Substitutions in a minibinder against a DUF4157 domain-containing protein

The target is a DUF4157 domain-containing protein from Vibrionaceae.

Target sequence: MPIKQFDKWIDSIVSKYEIEAQCCSKFSDVFLGYYSPEYLAKCKFVVTDVIPKPDIPELRHIGLGDFLDMDCGAITYKHMYFMKPQHQENLEIHIHELMHTIQWEQLGGEGFLKRYVQEINEHGYDNAPLENMAYDLGRSFKSGGAAVDVANLVREKI

Starting binder sequence: MSNLNAKDLEYLLAQMKIMSDDELFEEMSEFFTEKQFKRQRDKYSDDPELKGFFERMIEKKRAQ

Backbone model:
Amino acid sequence: MPIKQFDKWIDSIVSKYEIEAQCCSKFSDVFLGYYSPEYLAKCKFVVTDVIPKPDIPELRHIGLGDFLDMDCGAITYKHMYFMKPQHQENLEIHIHELMHTIQWEQLGGEGFLKRYVQEINEHGYDNAPLENMAYDLGRSFKSGGAAVDVANLVREKI
Amino acid sequence: MSNLNAKDLEYLLAQMKIMSDDELFEEMSEFFTEKQFKRQRDKYSDDPELKGFFERMIEKKRAQ
Repeated sequence: MPIKQFDKWIDSIVSKYEIEAQCCSKFSDVFLGYYSPEYLAKCKFVVTDVIPKPDIPELRHIGLGDFLDMDCGAITYKHMYFMKPQHQENLEIHIHELMHTIQWEQLGGEGFLKRYVQEINEHGYDNAPLENMAYDLGRSFKSGGAAVDVANLVREKI
Repeated sequence: MSNLNAKDLEYLLAQMKIMSDDELFEEMSEFFTEKQFKRQRDKYSDDPELKGFFERMIEKKRAQ
């Protein structure tokens, strides 16, 4: 079952990078009102030239081929996100990926993966509602919009 | 909309040689609606092997 394989692979990647990863607590001031300091302390990120992706070809026939093939600037796996070095100071990307950590927490490990695949198959990668939610947050943040409690926002929309 | 890309179809054709329709349906059915299988059937109607496969997936979906 491709989703179960992917979920297991994600756990192995999170475990592998646990010591190297940076804690998101450094964003407590800049993301005040969006993510609680308590929540940010549970999230981590890794700056890397090569963002890890699963070598699970079966993901292609369920609709994740574009995910496997694209060159992403950042990816979230549960409470850990990975980003390329040129993006490490970009707060818009950090707030975007942190929303995915909340979505994952609320939907569950396999639950998030299943929902994301279903959304990609229905809407395409660029129009998946889970992704659009994170883009909308990032744009609002960059434009100086009022802070929103991201956990409540996600709970209402999913 | 939802699309299997060219690499996905190449992989699917290879998997069809070693997996049964039931095995493939069990992996795919949660992620493709009947409408989405019909979309793939129509998109690849010029390939009889792919067209036939998606027609069989449509029938399995209707039987759920």

All structures and outcomes described here come from computation, and none has been measured in an experiment.

The first design is D8H+E27K, and my guess from the prediction is that it greatly weakens binding relative to the start. Binder D8, in helix 1, forms a salt bridge with target R60, while E27, in helix 2, lies against target M1, P2 and H61 and hydrogen-bonds to the last. The variant has no reliable placement on the target. Removing one charge and reversing another could both matter, so neither takes the blame alone. The starting sequence remains the current lead.

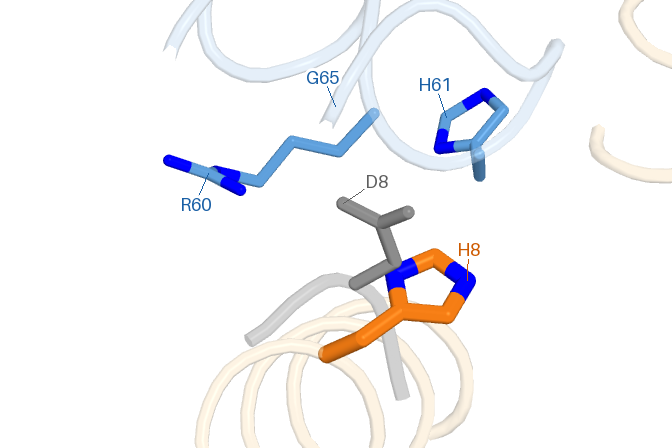
D8H near target R60, H61 and G65, with the variant laid onto the earlier pose, the old side chain gray, the new one orange and target residues blue. Dashes in these pictures mark polar contacts in a single prediction; the description keeps to bonds found in a majority of the models.

Under K7T+D8H, predicted binding is severely impaired. Binder K7 normally rests against target R60, despite their shared charge, and pairs with target D69. This design removes the charged side chains behind both salt bridges of helix 1, and no convincing complex emerges.

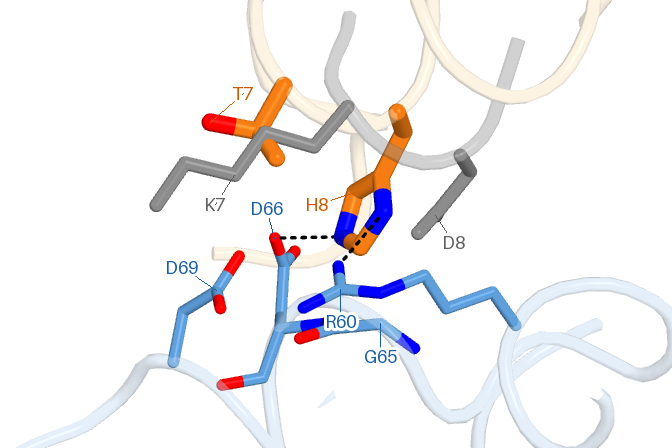
K7T+D8H beside target R60, G65, D66 and D69.

Grafting K61H onto the current lead leaves its modelled grip about the same. Binder position 61, in helix 4, makes no lasting target contact with either side chain. Elsewhere, binder F31 gains contact with target Q118 and binder E27 loses its packing against target H61. The substitution is not kept.

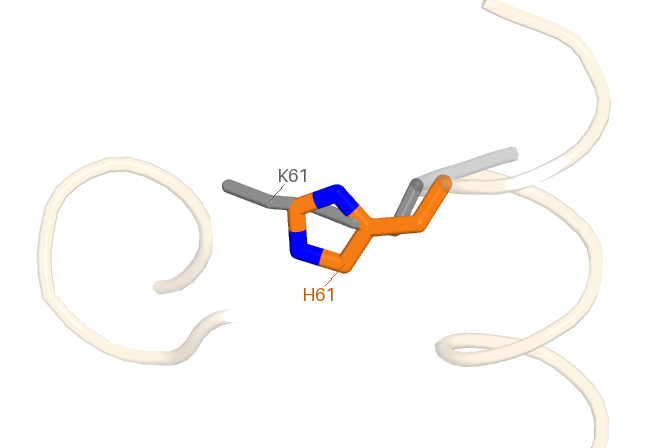
K61H on the binder, with no target residue close enough to draw.

The computed effect of K7T+D8N is roughly neutral, so the current lead stays. Binder T7 only grazes target R60 and D69, but N8 hydrogen-bonds to R60 and rests on target G65. Binder Y11 and L12 also pick up target H61, as some other contacts fall away. The two salt bridges thus appear replaceable. This design differs from K7T+D8H only at position 8, suggesting that compact asparagine fits beside R60 where a histidine ring does not.

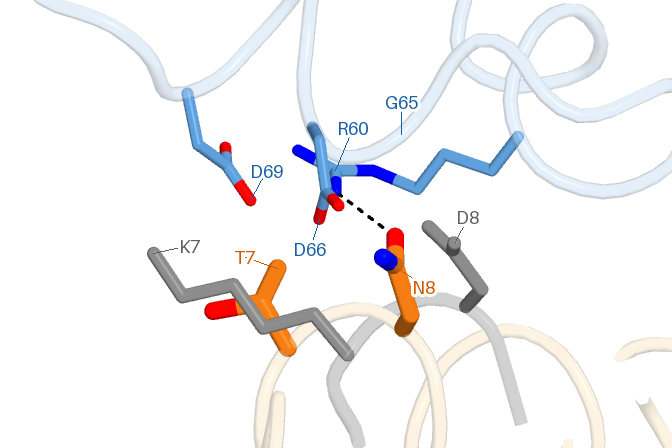
K7T+D8N beside target R60, G65, D66 and D69.

In the modelled complex, L24I+E27H binds more favorably than the current lead and replaces it. Binder position 24, in helix 2, only brushes target H61 before and after. H27 preserves the glutamate's contacts and adds target E58, while binder Y11 and Q15 settle against H61. Removing a negative charge near E58 plausibly helps, though this design does not separate the two substitutions.

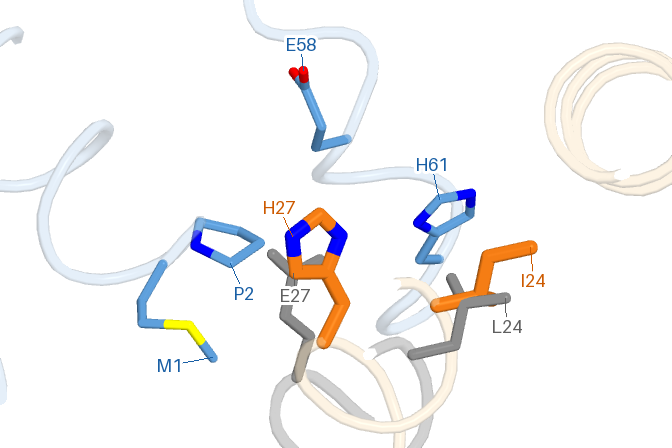
L24I+E27H with target M1, P2, E58 and H61.

Going by the prediction, I expect Q36G to weaken binding. Binder Q36, in helix 3, makes only glancing contact with target N121 and E122 in the current lead, and glycine keeps no steady contact. So small a loss explains little, and the cost may instead come from glycine's tendency to destabilize helices. Q36 stays.

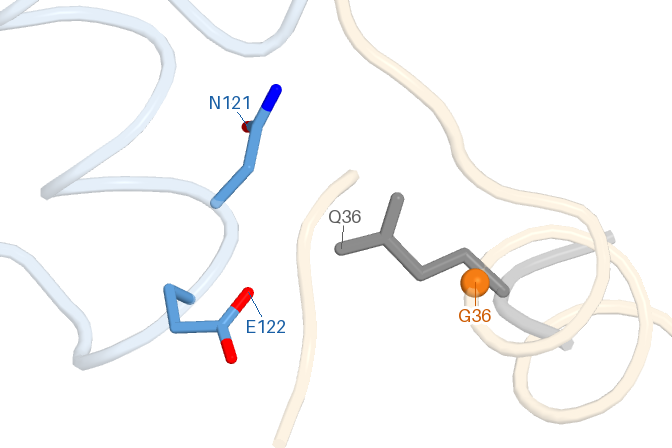
Q36G near target N121 and E122.

Binding under F31E is predicted to be badly impaired. Binder F31, in helix 2, nestles among target I3, I62, K114 and V117, with a backbone hydrogen bond to target N121. The variant cannot be placed with confidence. The likely reason is that glutamate offers less nonpolar surface and must shed water to enter this largely hydrophobic patch.

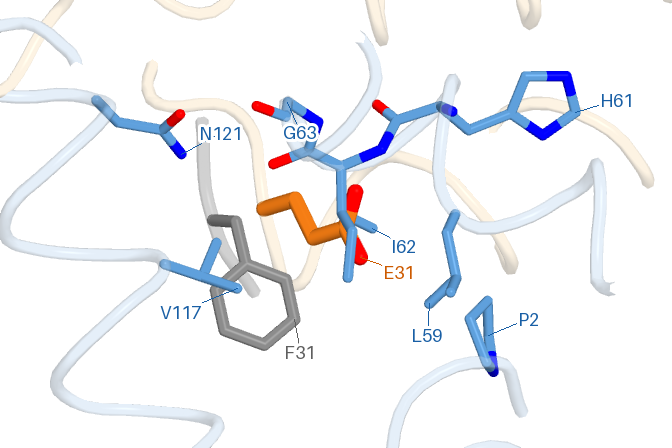
F31E laid onto the earlier pose, with target residues including I62, V117 and N121.

Adding N3T to the current lead leaves its predicted hold essentially unchanged. This binder loop residue gives up packing against target N121 for a faint touch on target G63. The asparagine seems to contribute little here, and the substitution is not carried forward.

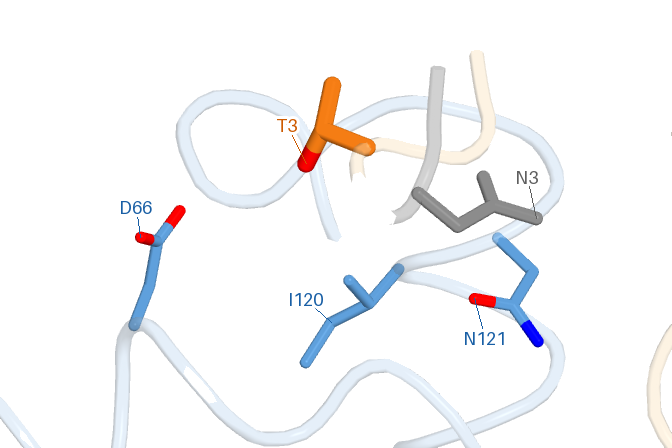
N3T with target D66, I120 and N121.

The modelled effect of I24L is favorable, and this design becomes the current lead. The restored leucine packs against target H61, which isoleucine scarcely reaches, perhaps because leucine branches farther from the backbone. E27H is now the only difference from the start, so the gain up to this point belongs to it.

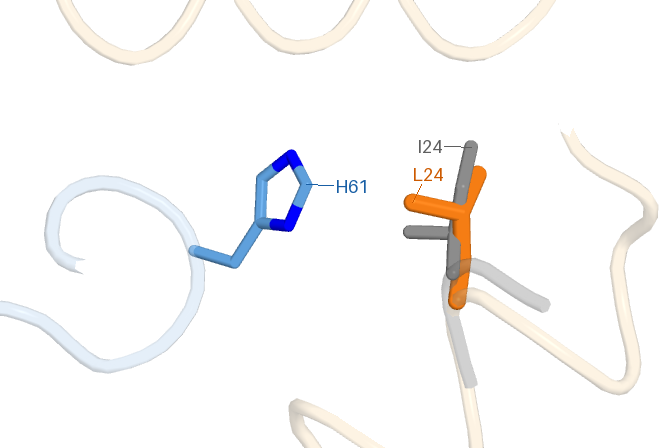
I24L beside target H61.

In the computed complex, Y11D+E26A binds far less favorably than the current lead, with no dependable bound arrangement. Binder Y11 spreads from helix 1 across target P57, E58, R60 and H61, while E26 in helix 2 touches target M1. Aspartate removes the broad ring and would put a negative charge near E58. That is a plausible cause, but E26A may contribute too.

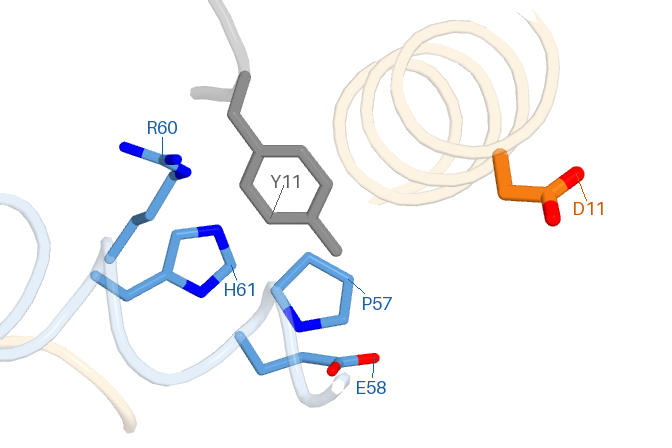
Y11D laid onto the earlier pose, with target P57, E58, R60 and H61.

My reading of the prediction is that H27Y+Q36T strengthens binding, and both substitutions enter the current lead. Just before the change, binder H27 touches target P2 and hydrogen-bonds to target H61. Y27 gives up that bond but covers target M1, P2, E58 and H61, whereas T36 loses the glutamine's marginal contacts. Binder N3 gains a hydrogen bond to the backbone of target N121, and binder F32 gains packing on target G63 and N121, although binder E26, E30 and F31 each lose a contact. The larger ring is an attractive explanation, but the threonine's share is unknown.

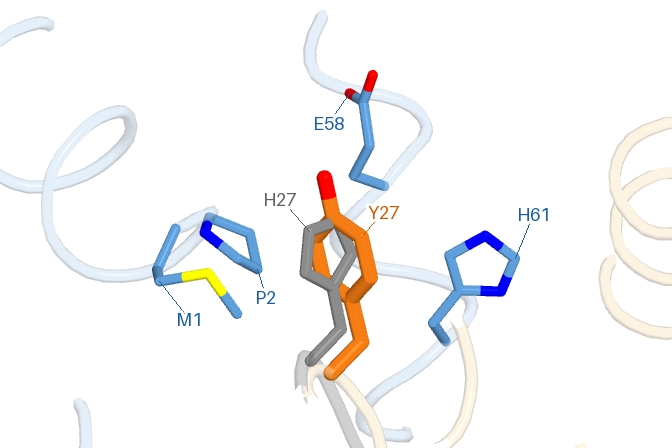
H27Y with target M1, P2, E58 and H61.

With D8L+Y11E, computed binding is sharply impaired, and the binder finds no trustworthy position. Leucine cannot offer target R60 the polar partner that aspartate or asparagine does, and glutamate replaces the ring lying on target P57, R60 and H61. Both designs with an acid at binder position 11 fare very poorly, though each carries a second substitution.

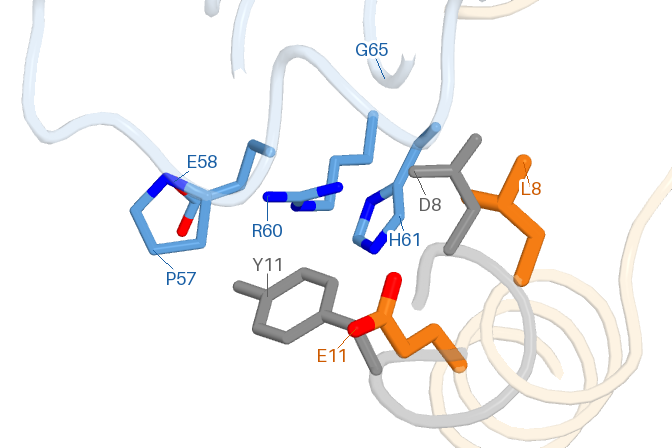
D8L+Y11E with target P57, E58, R60, H61 and G65.

Grafting Y27E onto the current lead greatly loosens its predicted grip. The original glutamate recovers its hydrogen bond to target H61 and still touches target P2, but it lacks the tyrosine's contacts with target M1 and E58. Binder Q15 and L24 also lose their packing on H61. This single substitution supports the inference that broad, uncharged coverage at position 27 is worth more than the hydrogen bond.

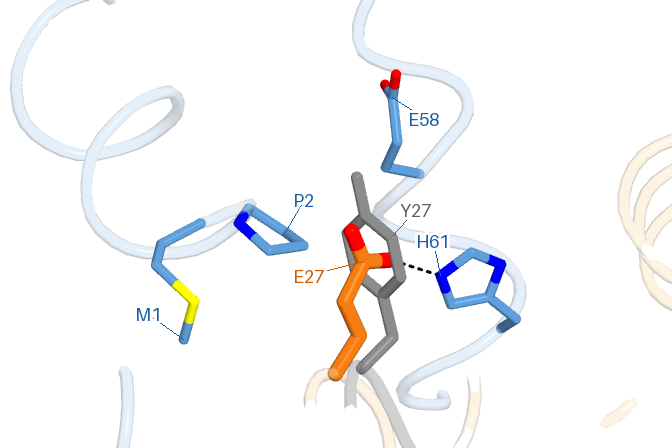
Y27E with target M1, P2, E58 and H61.

The effect of F31E, now made in the lead that carries Y27, is predicted to be detrimental. This time a bound arrangement is available to inspect. Glutamate retains target I62 and V117 but loses I3, K114 and Q118, and a new hydrogen bond from binder R39 to the backbone of target N121 apparently fails to compensate. Phenylalanine is preferred in both backgrounds.

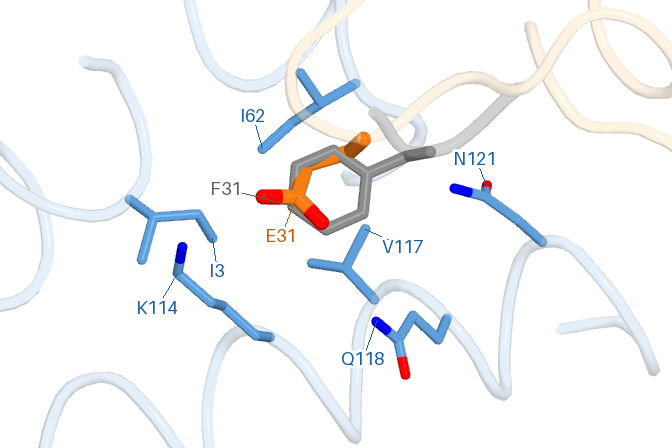
F31E among target I3, I62, K114, V117, Q118 and N121.

Modelled with the target, the Y44H variant binds more favorably than the current lead and takes its place. Binder position 44 sits in helix 3, where neither tyrosine nor histidine touches the target consistently. The contacts do not explain this gain.

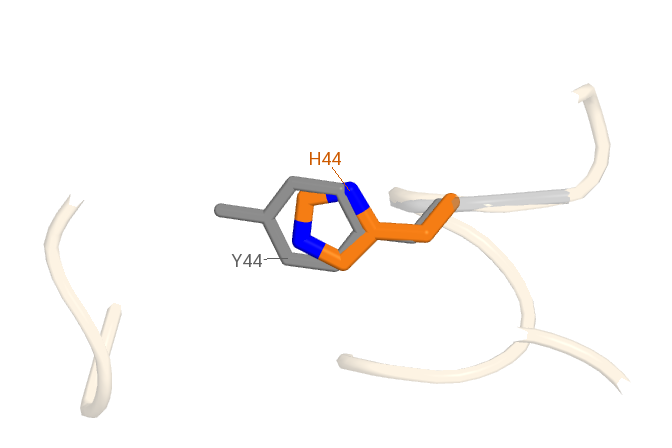
Y44H on the binder, with no target residue close enough to draw.

From the computed result, my guess is that M28L weakens binding. Both side chains, in binder helix 2, lie against target H61. With leucine, however, binder L24 loses its packing on H61 and binder E30 loses its salt bridge to target K114. Flexible, unbranched methionine may let the helix seat more comfortably, and it is retained.

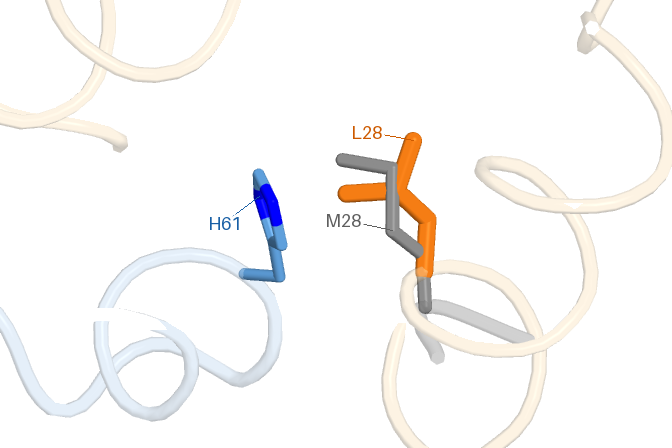
M28L beside target H61.

Binding under K7Y+F32L is expected to be strongly impaired, and the binder shifts on the target. Position 7 leaves target R60 and D69 for target I62 and N121. In the loop after helix 2, F32 spans target H61, I62, G63 and N121, whereas leucine reaches only N121. Binder A6 and D8 find new contacts, but N3 and N5 lose hydrogen bonds to target N121 and D66, respectively. Either substitution could drive the shift, and neither is kept.

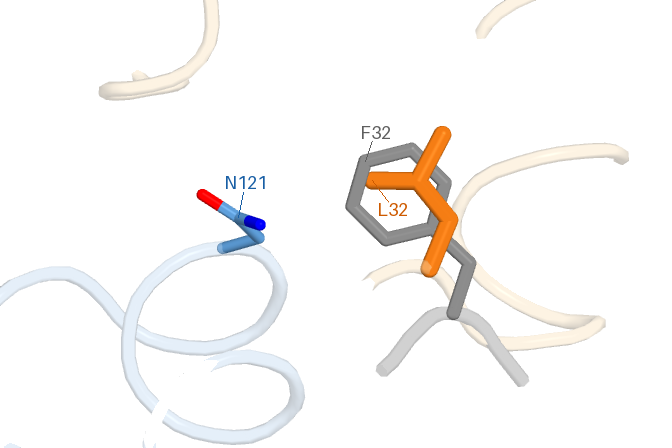
F32L near target N121, with the old binder laid onto the new pose.

The best design overall is E27Y+Q36T+Y44H relative to the start. It is predicted to bind far better than the starting binder, and its interface is modelled with confidence.

Final binder sequence: MSNLNAKDLEYLLAQMKIMSDDELFEYMSEFFTEKTFKRQRDKHSDDPELKGFFERMIEKKRAQ

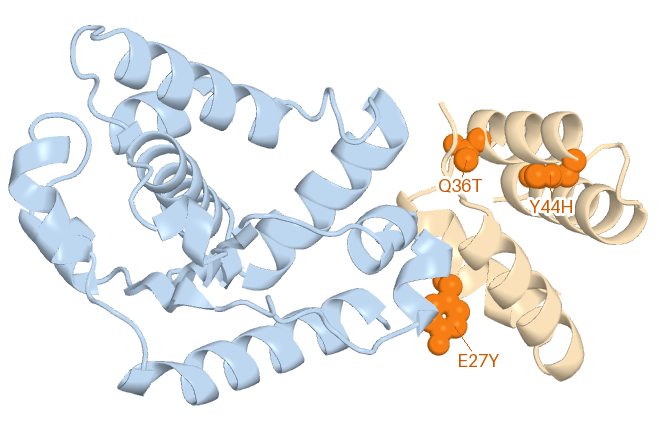
The whole final complex, with the target pale blue, the binder pale orange and the side chains of E27Y+Q36T+Y44H as orange spheres.

The predictions favor a binder that covers this site with aromatic side chains. The clearest cases are tyrosine at binder position 27, over target M1, P2, E58 and H61, and phenylalanine at 31, against target I3, I62 and V117. Binder Y11 and F32 also look worth keeping, although they are only changed in pairs. Together with Q15, L24 and M28 they surround target H61, where shape appears to matter: leucine is favored over isoleucine at 24, and methionine over leucine at 28.

Around that core, the predictions favor polar partners. Binder position 8 suits aspartate or, alongside T7, asparagine facing target R60. In the final complex, binder N5 bonds to target D66 and D69, K7 pairs with D69, and E30 pairs with target K114. Histidine at binder position 44 is favored without any steady target contact. The choices to avoid are glutamate at 27 or 31, glycine at 36 and, less certainly, an acid at 11 or a bulkier residue at 8.